# Side-chain changes in a nanobody designed against bacterial acylphosphatase

Target, bacterial acylphosphatase: MTKTVRVRVTGKVQGVGFRAWTAKEAKARRLSGWVRNRRDGTVEAILSGDGPMVDAMLDLLRHGPSGRGVDDVEAQEWTGAVPDGFLVTETA

Starting nanobody (the binder), numbered sequentially: QVQLQESGGGLVQAGGSLRLSCAASGNISGLNRRGWYRQAPGKEREFVAAISRRGSTNYADSVKGRFTISRDNAKNTVYLQMNSLKPEDTAVYYCASGLETYWGQGTQVTVSS

Predicted starting complex, target first:
């Protein structure tokens, strides 16, 4: 069953390769969506795909690429547009 | 199911200080990041400051060094201490949470020269 969530990642998550890592791991799980930096210092993402894979991706985000630096991951159902594939988009 | 209520706005002279509060009520156990935004007449709403559940803070460049965000988890309240206020800080200040799903009604801050 398809699950689509909007995600906010808080912590030391900008300027450390977080978006590129997120895109790589999302593509590996066949997820669609996007990831971007926010001007408030967070990383925002849309994750869409198989429910267990979205859940696994959320767990992975809580650890980040180094196992530290992530303070929190907040997720909520998303009903808006989802692109084909997985994109890194511009800071908003 | 979440209500946010701002307070503490008002009129203040340039160079002055003001402290805004945002109390949360309702089903707040899932709330994490709390933020302040502002909107001046004729302008888009802009980010001011935010604080995570663990206390990590972020500020817009325009307020960094002058404004301080803090939280009191026992009272479910977030504060914005605004020092060295300038006329360009004049705006309606809103608090938000739940990935900007929940917003307060806003409190007016007016900084006179």
């Amino acid at each position: 069953m398809t699950k689509t969530v909007r995600v906010r990642v808080t912590g030391k998550v900008q300027g450390v390769g977080f978006r590129a890592w997120t895109a790589k791991e999302a593509k590996a799980r066949r997820l669609s969506g996007w990831v971007r930096n926010r001007r408030d210092g967070t990383v925002e993402a849309i994750l869409s795909g198989d429910g267990p894979m979205v859940d696994a991706m959320l767990d992975l985000l809580r650890h980040g690429p180094s196992g530290r630096g992530v303070d929190d991951v907040e997720a909520q159902e998303w009903t808006g547009a989802v692109p084909d594939g997985f994109l890194v988009t511009e800071t908003a | 199911q979440v209500q946010l209520q701002e307070s503490g706005g008002g009129l203040v002279q340039a160079g002055g200080s003001l402290r805004l509060s945002c109390a949360a009520s309702g089903n707040i156990s899932g709330l994490n990041r709390r933020g302040w935004y502002r909107q001046a007449p004729g302008k888009e709403r802009e980010f001011v400051a935010a604080i995570s559940r663990r206390g990590s803070t972020n500020y817009a460049d325009s307020v960094k060094g002058r404004f301080t965000i803090s939280r009191d988890n026992a009272k479910n309240t977030v504060y914005l201490q605004m020092n060295s206020l300038k006329p360009e800080d004049t705006a309606v200040y809103y608090c938000a949470s739940g990935l900007e799903t929940y917003w307060g009604q806003g409190t007016q801050v007016t900084v006179s020269s």

All structures and outcomes here are model predictions, and none has been verified by experiment.

## 1. Position 33

The first mutant changes R to K at position 33, in CDR1. The arginine forms a salt bridge with target D40, rests against T42 and lies near the like-charged R8. The mutant underperforms the starting design by a wide margin in silico and has no reliable pose. Lysine keeps the charge, so arginine's broad, flat end may be what matters.

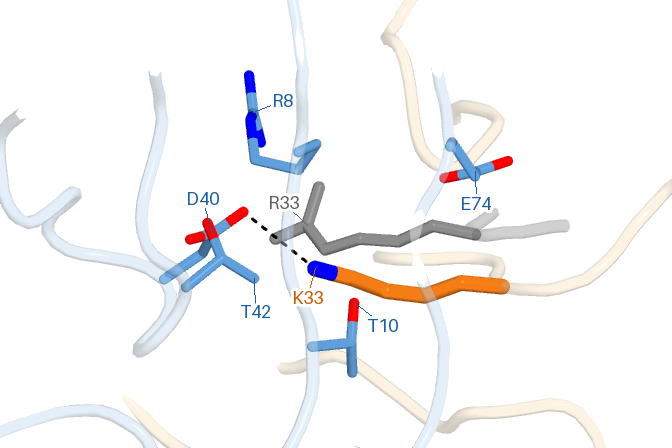
R to K at position 33 near target R8, D40 and T42, with the old side chain gray, the new one orange and target residues blue. The close-ups each come from a single predicted structure, whose polar contacts are dashed; only those that persist from model to model count as bonds in the text.

## 2. Positions 52 and 98

This mutant combines S to A at position 52 (CDR2) with G to S at position 98 (CDR3). The serine grazes target T10, and the glycine backbone hydrogen-bonds to Q76. In silico the pair underperforms, leaving the binder's placement uncertain. A side chain at 98 might crowd the loop, but neither change is isolated.

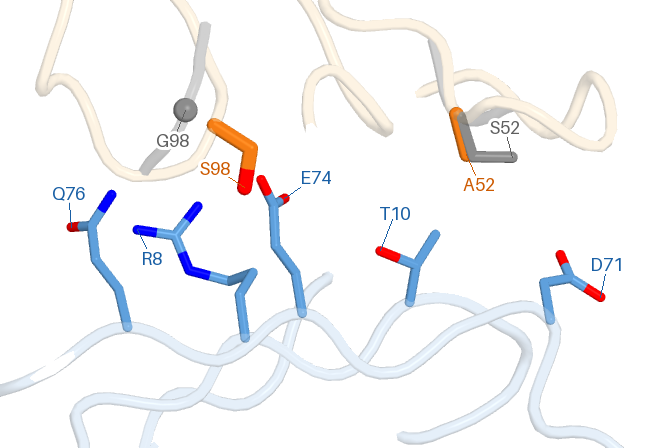
S to A at position 52 and G to S at position 98, overlaid on the earlier pose near target T10 and Q76.

## 3. Position 56

The change is S to R at position 56, where the CDR2 serine hydrogen-bonds to target D71. Computed performance is about level. Arginine makes a salt bridge with D71 and reaches G11, perhaps only replacing what the hydrogen bond supplied. The starting sequence remains the working design.

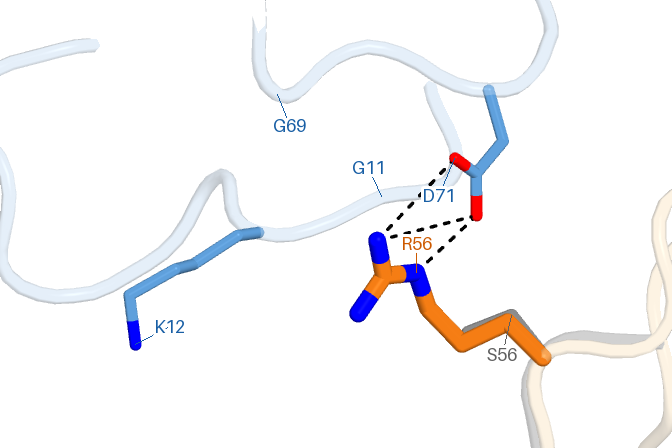
S to R at position 56, with target G11 and D71.

## 4. Position 101

In CDR3, T to L at position 101 replaces a threonine that hydrogen-bonds to target Q76. The mutant underperforms in silico and cannot be placed with confidence. Leucine's side chain makes no hydrogen bonds, which suggests that this site needs a polar partner.

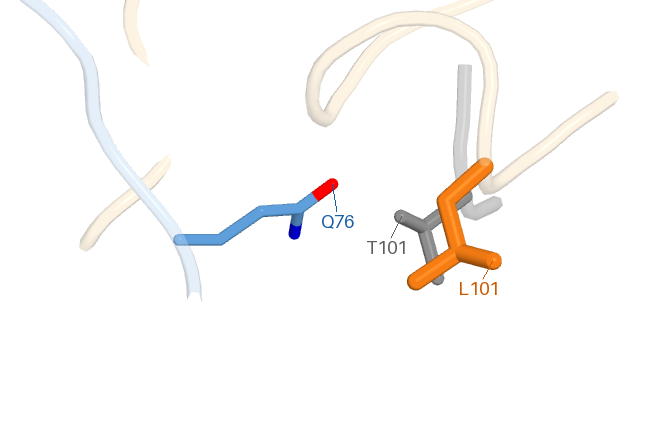
T to L at position 101, beside target Q76.

## 5. Positions 29, 56, 100 and 101

The changes are S to F at position 29, S to K at 56, E to D at 100 and T to D at 101. Binder S29 has no steady contact, S56 bonds to target D71, E100 pairs with R6 and R8, and T101 bonds to Q76. The combination underperforms severely in silico. With no dependable pose, the cause cannot be traced.

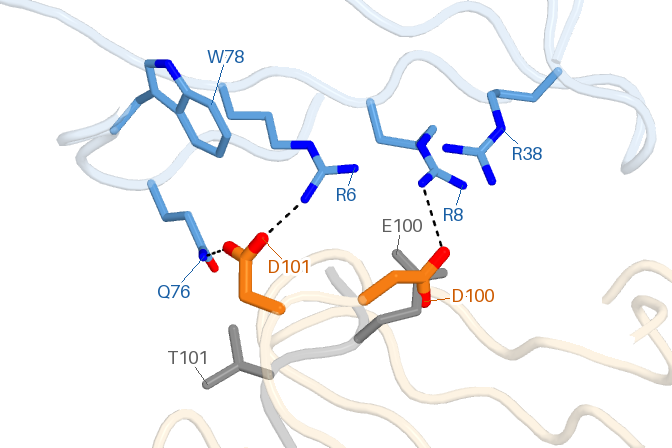
E to D at position 100 and T to D at position 101, near target R6, R8 and Q76.

## 6. Position 32

This mutant carries N to L at position 32, where the CDR1 asparagine hydrogen-bonds to target D72. It roughly matches the working design in silico and is not kept. Leucine lies against D72 and E74, so added packing may offset the lost bond.

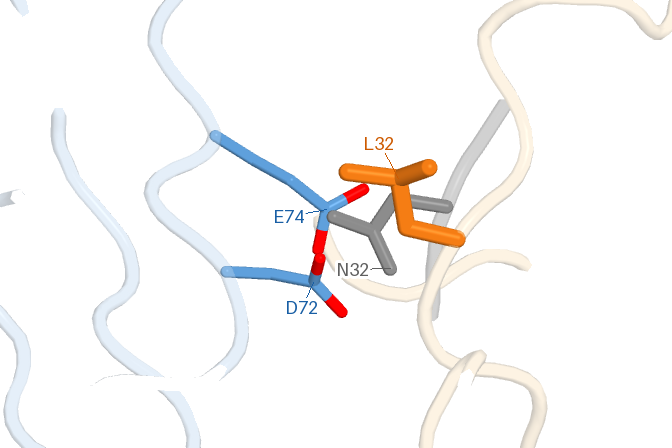
N to L at position 32, with target D72 and E74.

## 7. Positions 52 and 100

Here S to Y at position 52 accompanies E to Y at position 100. The serine only brushes target T10, while the glutamate forms salt bridges with R6 and R8. The mutant heavily underperforms in silico, with no convincing pose. Either the added bulk or the loss of an acid facing the target's arginines could be responsible.

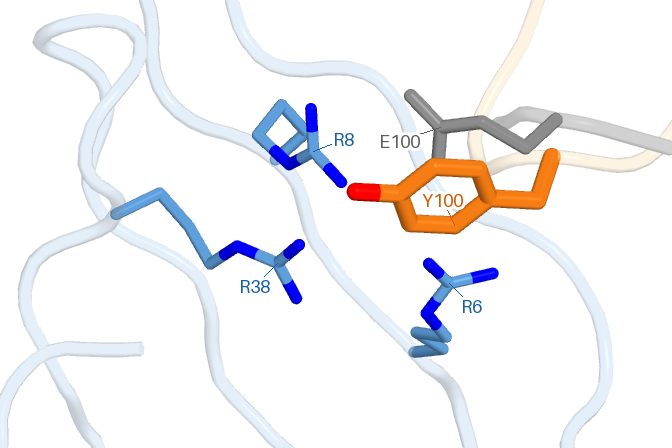
E to Y at position 100, overlaid on the earlier pose near target R6, R8 and R38.

## 8. Positions 32, 56, 98 and 99

The mutant has N to Q at position 32, S to F at 56, G to R at 98 and L to I at 99. The first three original residues bond to target D72, D71 and Q76, respectively. Binder L99 makes a backbone hydrogen bond to R6 and packs against R6, R8 and E74 through Q76. In silico this set underperforms by far, and its pose is unresolved. Crowding in CDR3 is one possible cause.

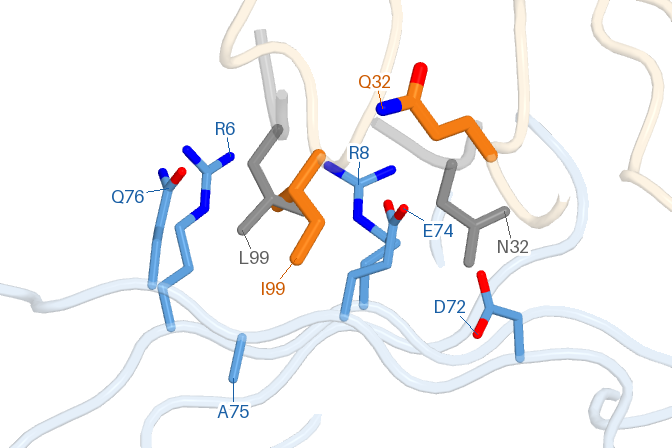
L to I at position 99 and N to Q at position 32, near target R6, R8, D72 and E74.

## 9. Position 58

The change N to H at position 58 affects a CDR2 residue resting on target D40. Performance in silico is essentially unchanged. Histidine touches both D40 and G41, but binder R54 loses its bond to the target's D71 backbone, and the effects may cancel. The working design stays.

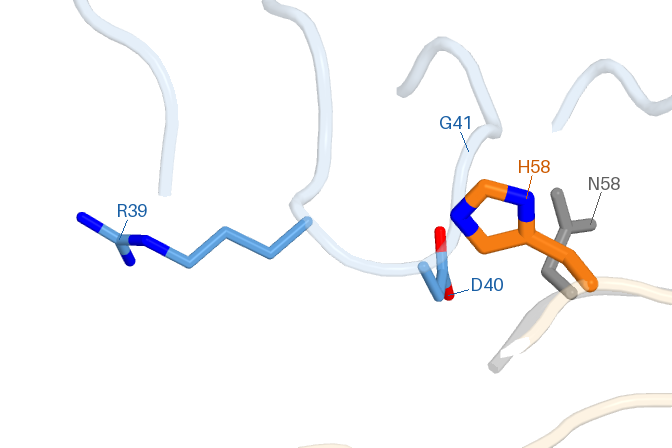
N to H at position 58, with target D40 and G41.

## 10. Position 99

This mutant makes L to M at position 99. The leucine sits across the target's strands at R6, R8, E74, A75 and Q76, with a backbone bond to R6. It outperforms in silico and becomes the working design. Methionine touches the same residues, so the contacts do not explain the gain, although a flexible, unbranched chain may settle more easily here.

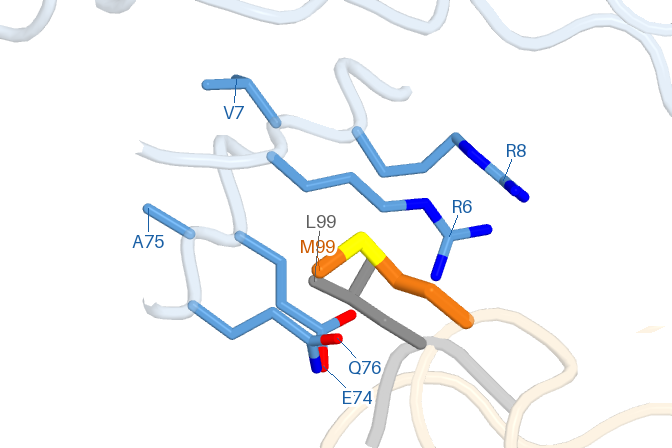
L to M at position 99, among target R6, R8 and E74 through Q76.

## 11. Position 56

S to R at position 56 returns, now alongside M99, again replacing a hydrogen bond to target D71. This time the mutant outperforms in silico and is carried forward. Arginine pairs with D71 and lies along G11 and K12, while binder R54 and N58 gain packing on target D71 and D40. Given mutant 3, the benefit appears to depend on the surrounding sequence.

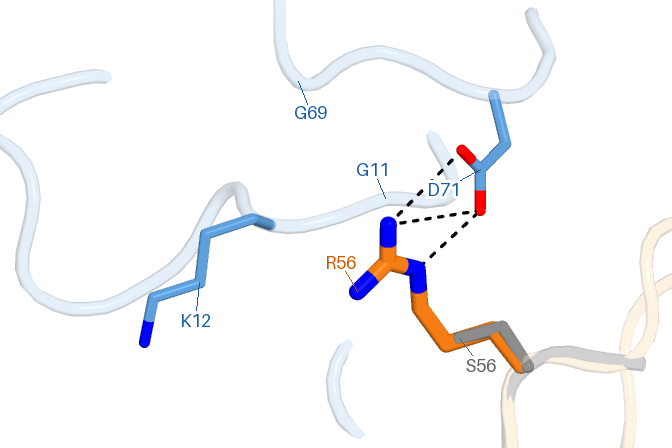
S to R at position 56, with the old binder overlaid on the new pose near target G11, K12 and D71.

## 12. Positions 33, 54, 99 and 100

The changes are R to N at position 33, R to Y at 54, M to Y at 99 and E to Q at 100. Binder R33, R54 and E100 form salt bridges with target D40, D71 and the R6/R8 pair, respectively, and M99 lies across the strands. The mutant underperforms drastically in silico and finds no trustworthy pose. Removing so much charge pairing is a plausible cause, as is tyrosine's bulk at 99.

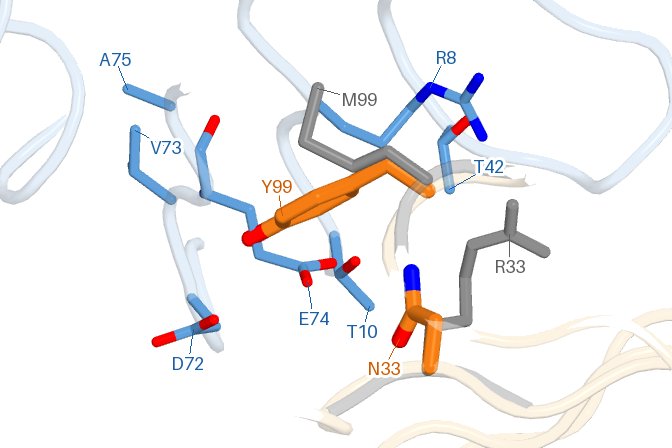
M to Y at position 99 and R to N at position 33, overlaid on the earlier pose near target R8, T42 and E74.

## 13. Positions 32 and 58

N to S at position 32 is paired with N to S at position 58. The first asparagine bonds to target D72 and packs against D72 and E74, and the second rests on D40. In silico the mutant underperforms. The serines hydrogen-bond to D72 and the D40 backbone but no longer pack against those residues, suggesting that they are too small.

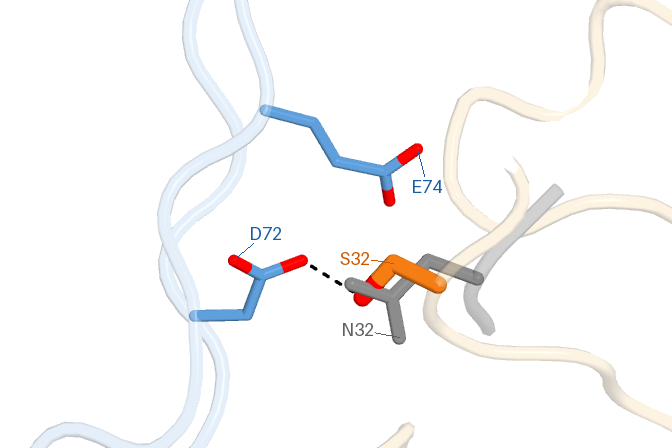
N to S at position 32, with target D72 and E74.

## 14. Positions 32 and 58

The same asparagines, facing target D72/E74 and D40, now undergo N to K at position 32 and N to F at position 58. The pair outperforms in silico and enters the working design. Lysine lies along D72 and E74 and bonds to the V73 backbone, while phenylalanine covers T10 and G11. Binder S52 gains a bond to target D71, although binder E100 loses its salt bridge to R6. Positive charge near acids and a ring over exposed glycine could both help, but neither is tested alone.

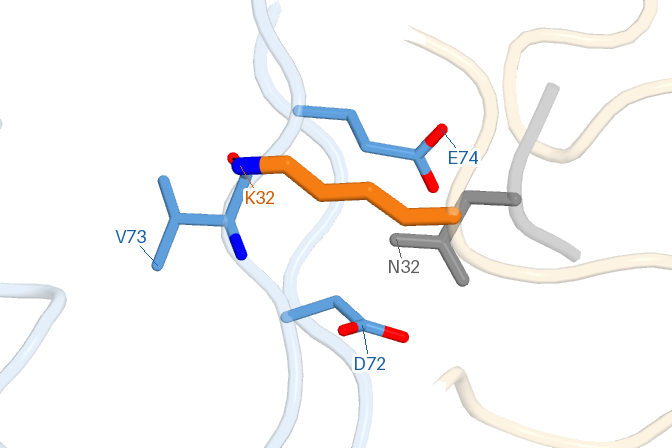
N to K at position 32, with target D72, V73 and E74.

## 15. Position 52

This mutant introduces S to N at position 52, where serine now touches and hydrogen-bonds to target D71. It underperforms the working design in silico. Asparagine keeps those contacts and salt bridges form elsewhere, but binder K32, R53 and F58 lose contacts with target V73, D72 and T10, respectively. The larger side chain may shift its neighbors in this setting.

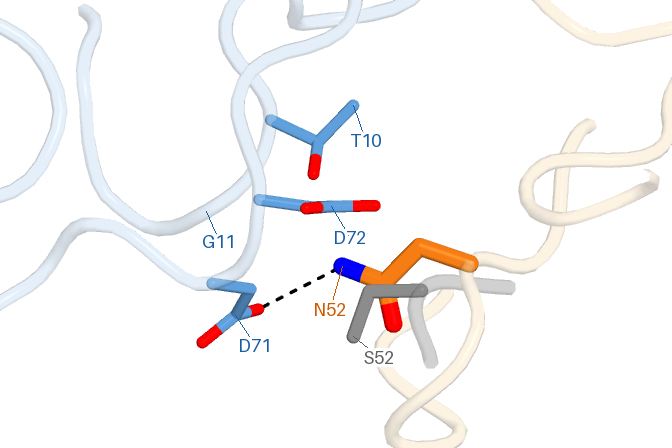
S to N at position 52, near target T10, D71 and D72.

## 16. Position 33

The change is R to F at position 33. The arginine pairs with target D40, bonds to its backbone and packs against T10 and T42, close to R8. In silico the mutant underperforms. The ring covers T10, D40 and T42, so a flat group seems to fit, but losing the polar bonds to D40 probably costs more than relieving repulsion from R8 returns.

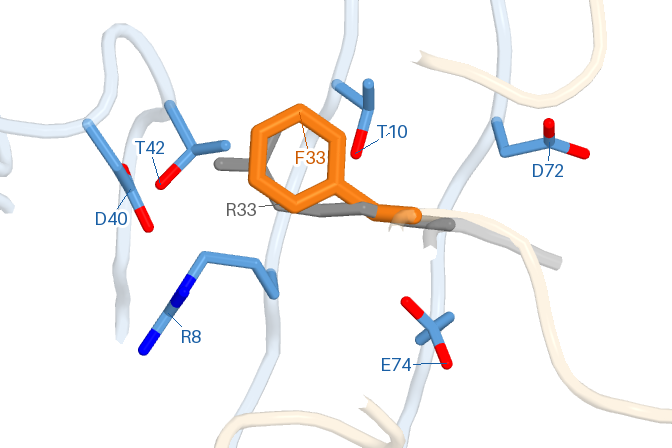
R to F at position 33, among target R8, T10, D40 and T42.

## 17. Positions 33, 52, 100 and 101

This mutant combines R to F at position 33, S to N at 52, E to D at 100 and T to N at 101. The outgoing residues pair or bond with target D40, D71, R8 and Q76, respectively. The combination outperforms in silico, and all four changes are kept.

Binder F33 covers target T10, D40 and T42, and N52 hydrogen-bonds to T10 and D71. D100 forms salt bridges with R8 and R38, N101 retains the Q76 bond, and framework Y37 gains a bond to D40. F33 and N52 each underperform alone, so the changes probably depend on one another. Y37 may, for example, give target D40 the polar partner it loses at 33.

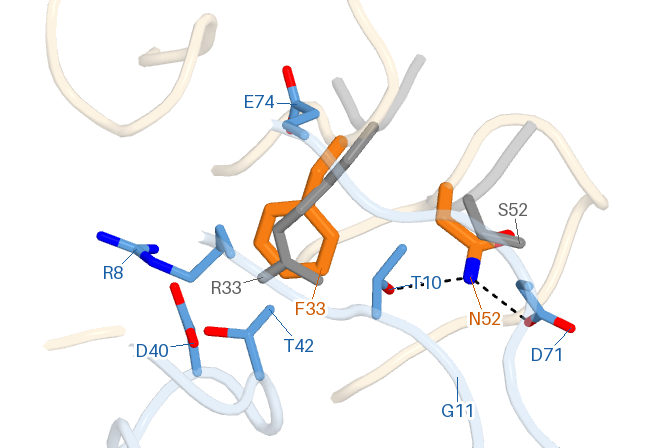
R to F at position 33 and S to N at position 52, near target T10, D40, T42 and D71.

## 18. Positions 53 and 58

In CDR2, R to Y at position 53 comes with F to H at position 58. The arginine pairs with target D72, and the phenylalanine rests on G11. The mutant underperforms in silico. Tyrosine packs against D72 and bonds to the D71 backbone, while histidine moves to R39, D40 and G41. Binder Y37 and N101 lose their hydrogen bonds, and these losses or the missing salt bridge may explain the decline.

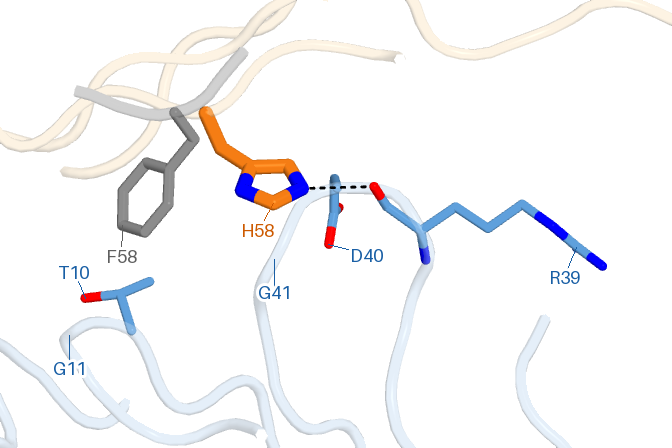
F to H at position 58, near target G11, R39, D40 and G41.

## 19. Positions 32, 52, 56 and 58

The changes K to N at position 32, N to S at 52, R to S at 56 and F to N at 58 restore starting residues. Beforehand, binder K32 touches target D72 and E74, N52 bonds to T10 and D71, R56 pairs with D71, and both R56 and F58 cover G11. The mutant underperforms by a large margin in silico. The restored residues hydrogen-bond to D72, D71 and the D40 backbone, but these bonds apparently cannot replace the lost salt bridge, T10 bond and G11 packing.

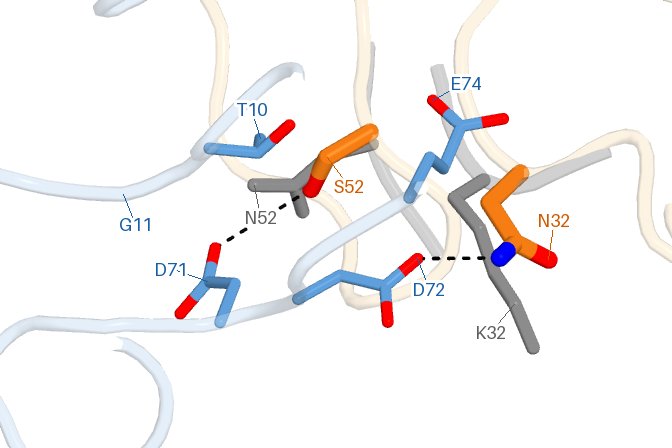
K to N at position 32 and N to S at position 52, near target T10, D71, D72 and E74.

## What the predictions favor

The best design is mutant 17, which also carries the changes from mutants 10, 11 and 14. It far outperforms the start in silico, with a confidently predicted interface.

Final sequence: QVQLQESGGGLVQAGGSLRLSCAASGNISGLKFRGWYRQAPGKEREFVAAINRRGRTFYADSVKGRFTISRDNAKNTVYLQMNSLKPEDTAVYYCASGMDNYWGQGTQVTVSS

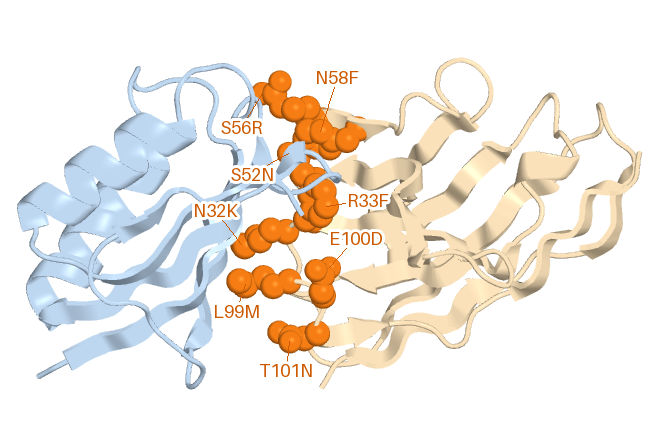
The final complex, with the target pale blue, the binder pale orange and side chains that differ from the start as orange spheres.

The predictions favor a binder that complements the target's charges. Arginines at binder positions 53, 54 and 56 meet target D71 and D72, with lysine at 32 alongside D72 and E74. An acid at 100 faces target R8 and R38.

Flexible methionine at binder position 99 spans the strands around target R6 and E74, and a small polar residue at 101 bonds to Q76. Rings at 33 and 58 cover target T10/T42 and G11, while framework Y37 and F47 meet D40. Phenylalanine at 33 and asparagine at 52 are favored only together with the changes at 100 and 101.

The predictions disfavor lysine at 33, leucine at 101 and serines at both 32 and 58. Mutants that replace G98 or remove the acid at 100 also fare poorly, though always with other changes present.